# Designing a nanobody against a DUF427 domain-containing protein from Caulobacterales

Target sequence: MTKPDPNHPITVAPATTRWRAVFGGHVIADSADALVLNEKAYPPVIYFPREDVEMVFLSRTDRRTHCPHKGDAAYYTIARDGRIAENAVWTYETPYDHVAPIAGRLAFYPDQVELHAVDDAAVNPHHRETDVDAIVQHTDAGDGRSQREHWPANVETPGLDGGGR

Starting nanobody, numbered sequentially along the chain: QVQLVESGGGLVQAGGSLRLSCAASGSISRIYGMGWYRQAPGKERELVAAISIGSSSTYYADSVKGRFTISRDNAKNTVYLQMNSLKPEDTAVYYCAAYDPPTGDDYWGQGTQVTVSS

A model of the two together, with the target as the first chain:
Amino acid sequence: MTKPDPNHPITVAPATTRWRAVFGGHVIADSADALVLNEKAYPPVIYFPREDVEMVFLSRTDRRTHCPHKGDAAYYTIARDGRIAENAVWTYETPYDHVAPIAGRLAFYPDQVELHAVDDAAVNPHHRETDVDAIVQHTDAGDGRSQREHWPANVETPGLDGGGR
Amino acid sequence: QVQLVESGGGLVQAGGSLRLSCAASGSISRIYGMGWYRQAPGKERELVAAISIGSSSTYYADSVKGRFTISRDNAKNTVYLQMNSLKPEDTAVYYCAAYDPPTGDDYWGQGTQVTVSS
């Protein structure tokens, strides 16, 4: 069992927003229960619960890799509507204890999968008169995370369907 | 086996501009993101700018916002850092880096010196 390395800090915390993963215009993951893994000064990685991912479009592959700090990774290929993203999804099924919360969760390479932080504060006509600027700032402000290490959200798809299962 | 090669460093007067390039080559299966770090003498290496591949989202350290611009040419696997309005405190060795989260591997260039004279 690999012990934590103080010169290689890793934190895992609940995401402060809903996250969606989009492949070829299709939502393949949508979760209010995603985890954010921060590792050293690297860009954060979003880990989706498996139950919030459209697993029917994912196929396990033979690719396996090892991270000295997180454990052994397994991979999936996404295939939908004639589009294929080989090994675009990884998971640690038995990660080391210090990152145990990500066990079995799925993460996506962003080169073919768009990741969006989604503002759950739905526009409500009765609340439009409150403070739209404050609402926008509240979606980003309260996480307590280092502001230097938080990557901005991708391109938005506001108000579209998305949520159906 | 990923190799990163930086270029474009040099000596420039304060207020001047430089453009750094970082070409990625080798057996790249996938890149999650790329960025530029810098290390001044006696200081720790710090993140300067980063770009997410899939979103084109960018990040800048507060000290360089409005002056530096990161961009990527996906066809050439190359990332650029346009540095404008350079200040003496921007003097450092600049490193290109890429990160692959499932392996925990990071890839670093050898660095390119940027020196800003007053």

All structures and binding effects here are computational predictions, not experimental measurements.

## CDR2 and the middle of CDR3

What does S57L do in the nanobody's CDR2? Predicted binding is improved. Serine only grazes target W151, whereas leucine, in a shifted pose, rests against target W19. A nonpolar side chain probably suits this aromatic surface better. The S57L design becomes the parent, the best design so far, on which the next step builds.

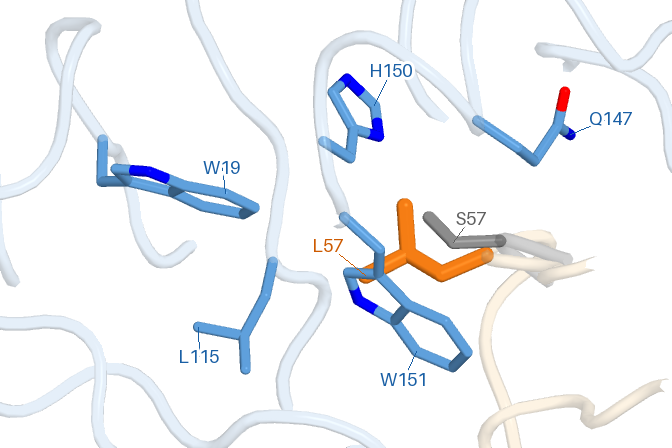
S57L near target W19, L115 and W151, with the old side chain gray (overlaid on the new pose), the new one orange and target residues blue. Only one of the repeated predictions is pictured each time, with dashes for its possible hydrogen bonds; the text follows the consensus of the predictions, so the two can differ.

How does D105A in CDR3 fare? Computed binding goes down, so the parent stays. Neither aspartate nor alanine makes a lasting contact with the target. The pose moves, but the contacts offer no explanation for the loss.

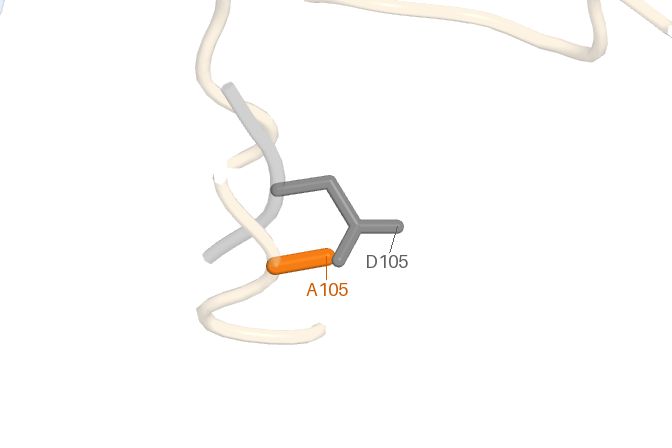
D105A, with no target residue close enough to be drawn.

What follows from T103F, in the same loop? This step reduces predicted binding and is dropped. Both side chains lie against target T65, so the ring finds no additional partner. Elsewhere, binder D106 gains a salt bridge to target K40 and binder Y99 packs against target E39, but Y99 loses its hydrogen bond to target K70. The extra bulk may unsettle the loop.

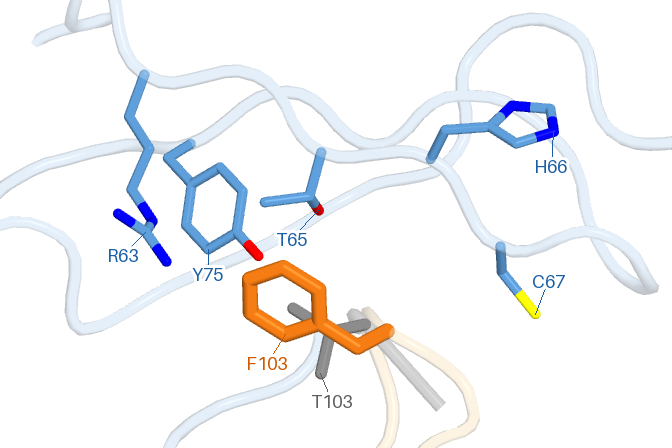
T103F with target R63, T65, H66, C67 and Y75.

And G104Y, one position along? Computed binding falls, leaving the parent in place. Glycine barely reaches target C67, while tyrosine hydrogen-bonds to target H8 and presses against H8, C67, P68 and H69. However, binder Y99 loses its hydrogen bonds to target E39 and K70, and the backbone of binder P101 loses one to target Y92. The new contacts seem to come at the expense of the loop's existing fit.

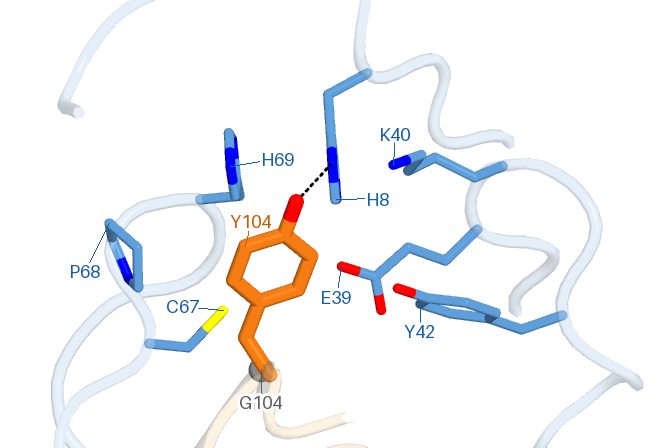
G104Y with target H8, C67, P68 and H69.

Back in CDR2, what is the effect of G54H? Predicted binding is reduced, and glycine is retained. Glycine sits at the fringe of target P110 and D111. Histidine packs against P110, and binder I53 now leans on D111. These gains do not account for the decline, though the loop may depend on the backbone freedom that glycine allows.

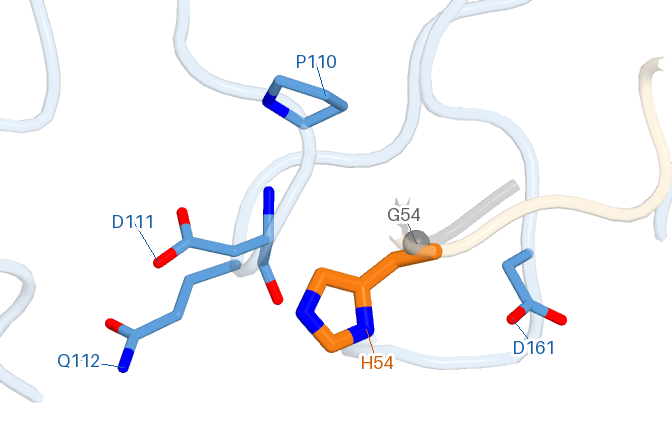
G54H near target P110, D111 and Q112, with the old binder overlaid on the new pose.

## Aspartate in CDR3

What happens with D106N? Computed binding drops sharply, and the substitution is discarded. Asparagine, like aspartate, both hydrogen-bonds to and packs against target Y42, so direct contacts do not explain the result. The chief chemical change is the loss of negative charge, which may matter with target K40 nearby.

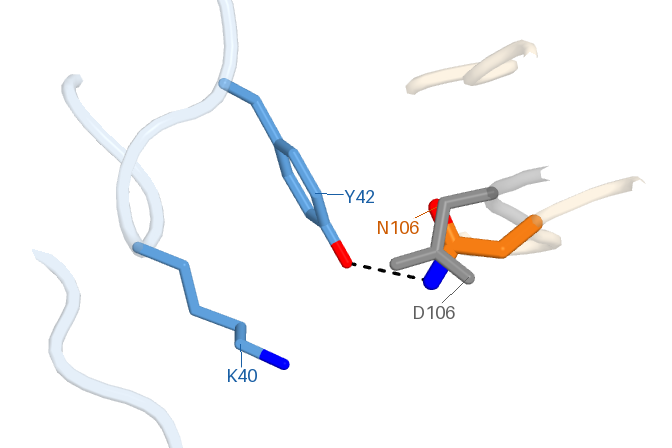
D106N with target K40 and Y42.

How does the parent respond to D100S? Predicted binding is greatly reduced, so D100 stays. Aspartate hydrogen-bonds to target Y109 and lies against it, while the shorter serine has no steady partner. The backbone of binder P101 picks up a hydrogen bond to Y109 but gives up those to target K70 and Y92, and binder Y99 also loses its bond to K70. D100 therefore appears to position much of the loop.

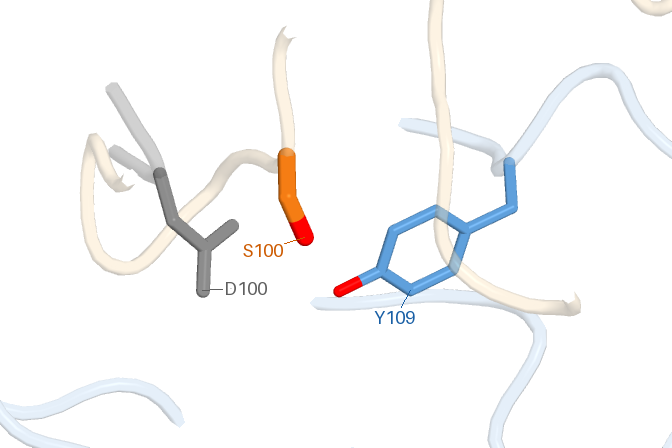
D100S with target Y109.

What does G104D bring? Computed binding goes down, and the parent is kept. Where glycine only brushes target C67, aspartate packs against it and hydrogen-bonds to target H8, but also puts a negative charge near target E39. Repulsion may contribute, yet neutral tyrosine also lowers predicted binding here. Both substitutions break the bond from binder Y99 to target K70, suggesting that the loop needs glycine's small size or flexibility.

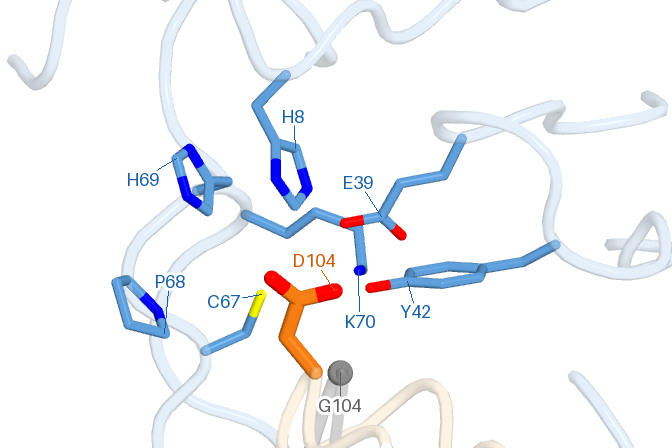
G104D with target H8, E39, C67 and K70.

## The surface around target P43 and P110

What comes of I53A in CDR2? Computed binding goes up, making S57L/I53A the parent. Isoleucine's contact is a hydrogen bond between its backbone and that of target D111, whereas alanine nestles against target P110 and D111. Binder A50 now meets target P43 and binder L57 reaches target L115, although binder Y32 loses a hydrogen bond to the backbone of target P44. The smaller side chain plausibly lets CDR2 settle more snugly.

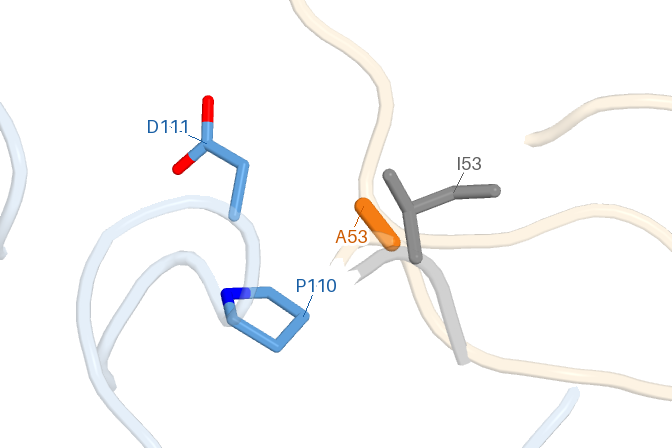
I53A with target P110 and D111.

How does Y99F in CDR3 compare? Predicted binding is essentially unchanged, and tyrosine is kept. In this parent, Y99 packs against target Y42 and P43 without its earlier hydrogen bonds, and phenylalanine makes the same contacts. The ring seems sufficient in this pose, so those bonds may be only part of the explanation for earlier losses.

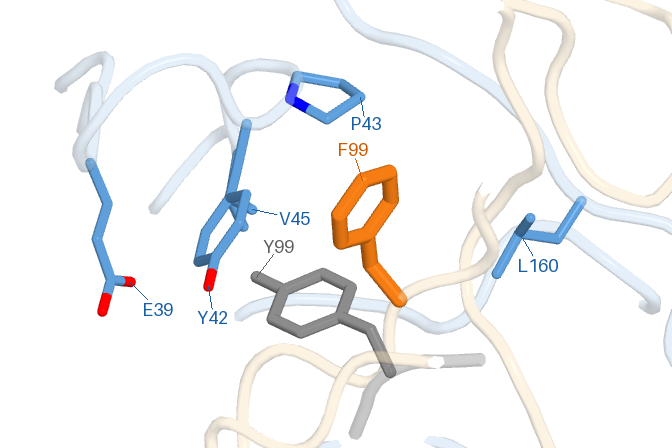
Y99F with target E39, Y42, P43 and V45.

What about Y32D in CDR1? There is a large fall in computed binding, and the parent stands. Tyrosine covers target V45, W90 and P110, while aspartate touches only P110. Binder D100 also stops packing against target Y109. A short, charged side chain is probably a poor replacement for a ring on this hydrophobic patch.

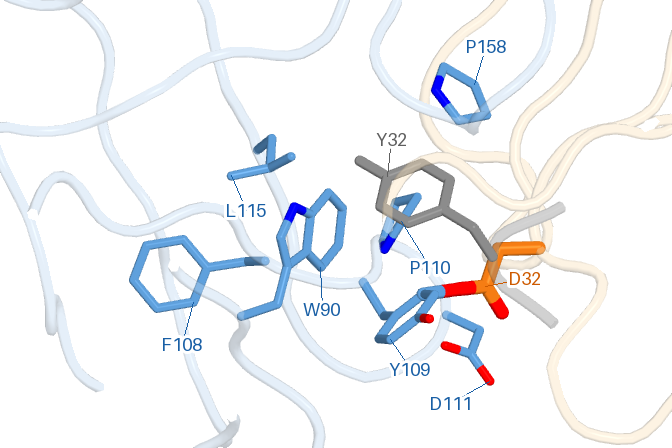
Y32D with target W90, F108, Y109 and P110.

What does S52L change in CDR2? Predicted binding improves, and S57L/I53A/S52L becomes the parent. Serine touches target P110 alone, but leucine spans both P43 and P110, whose nonpolar rings should suit it. Binder Y32 regains its hydrogen bond to the backbone of target P44, and binder R30 packs against target D111.

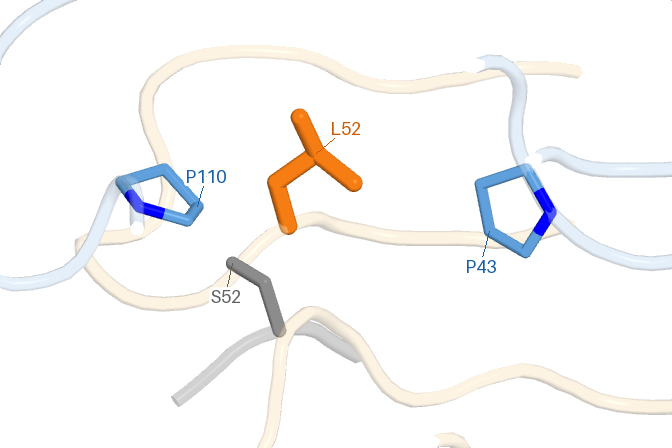
S52L with target P43 and P110.

## CDR1 beside target D111

What is the result of R30S? Computed binding stays about level, so the substitution is not adopted. Arginine forms a salt bridge with target D111, hydrogen-bonds to the backbone of target E86, and lies against target Y109 and D111. Serine only skims target R63 and Y109, while binder Y32 adds packing against target P44. Arginine's contacts apparently bring little net benefit, perhaps because water competes for the same polar groups.

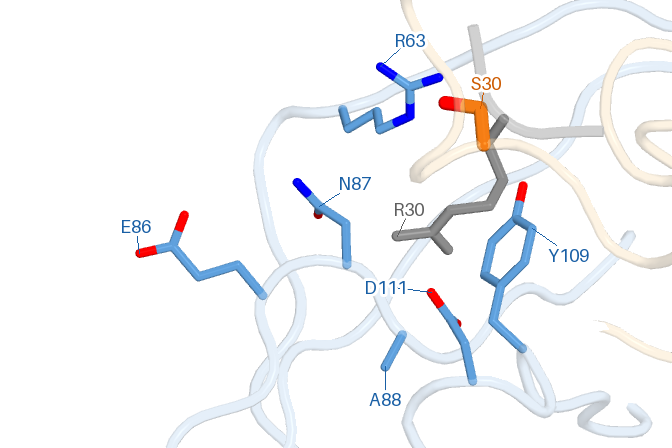
R30S with target R63, E86, Y109 and D111.

And R30K at the same position? Again predicted binding is much the same, and R30 remains. Lysine keeps the positive charge but trades arginine's contacts for a hydrogen bond to the backbone of target N87. Neither replacement retains the salt bridge, which suggests that it is dispensable.

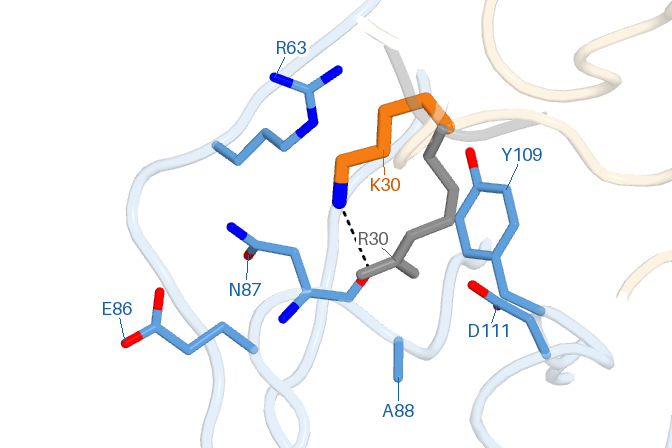
R30K with target E86, N87, Y109 and D111.

## CDR3 beside target Y42 and T65

How does Y99A turn out? Computed binding declines, so Y99 is retained. In the current parent, tyrosine hydrogen-bonds to target E39 and K70 and packs against target Y42. Alanine keeps only the Y42 contact. The loop makes new contacts with Y42, but binder P101 leaves target W90 and binder D106 loses its hydrogen bond to Y42. Since phenylalanine is tolerated in an earlier parent, the missing ring is the likelier cause, though the hydroxyl may also count in this pose.

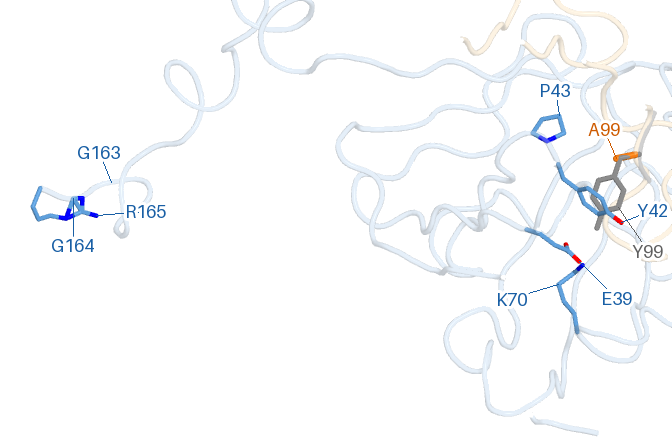
Y99A with target E39, Y42, P43 and K70.

What does T103F do on the S57L/I53A/S52L parent? Predicted binding is reduced, and threonine stays. As before, phenylalanine touches only target T65, just as threonine does, and binder Y99 loses its hydrogen bond to target K70. The same pattern in two parents suggests that a bulky ring here disturbs the loop.

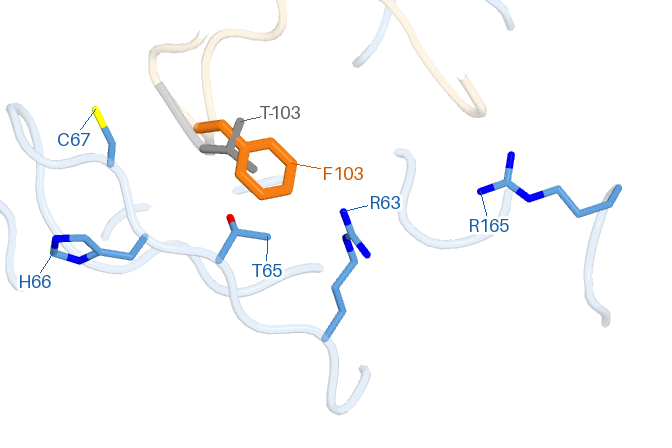
T103F with target R63, T65, H66 and C67.

## What this target wants from a binder

The best design carries S52L/I53A/S57L, all in CDR2. Its predicted binding is greatly improved over the starting nanobody, and its interface is modelled with confidence.

Final sequence: QVQLVESGGGLVQAGGSLRLSCAASGSISRIYGMGWYRQAPGKERELVAAILAGSSLTYYADSVKGRFTISRDNAKNTVYLQMNSLKPEDTAVYYCAAYDPPTGDDYWGQGTQVTVSS

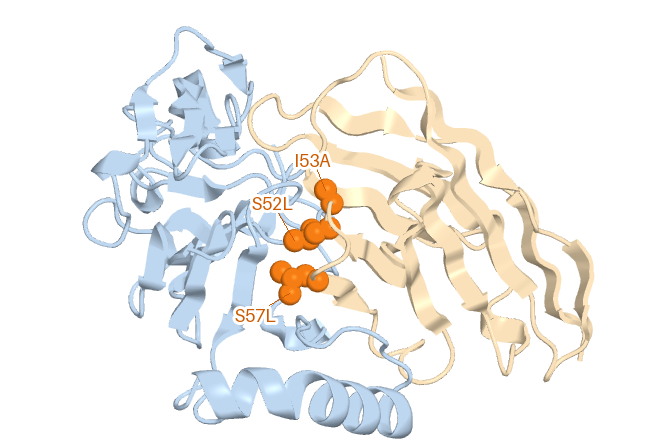
The final complex, with the target pale blue, the binder pale orange and the side chains that differ from the start as orange spheres.

In CDR2, the predictions favor nonpolar side chains sized to their surroundings: L52 across target P43 and P110, a small alanine at 53, and L57 against target W19 and L115. Binder Y59 also packs against target P43, P44, W151 and E156, but is untested.

In CDR1, they favor the ring of Y32 over target V45, W90 and P110. Position 30 is more permissive, accepting arginine, lysine or serine.

In CDR3, they favor an aromatic residue at 99 beside target Y42, D100 bonded to target Y109, and D106 bonded to Y42. Binder P101 and P102, also untested, rest on target W90 and make backbone hydrogen bonds to target Y92.

The predictions argue against shrinking Y32 or Y99, neutralizing D100, D105 or D106, placing a bulky ring at 103, or replacing G54 or G104. Added contacts alone are a poor guide here, especially when they come with a disturbed CDR3.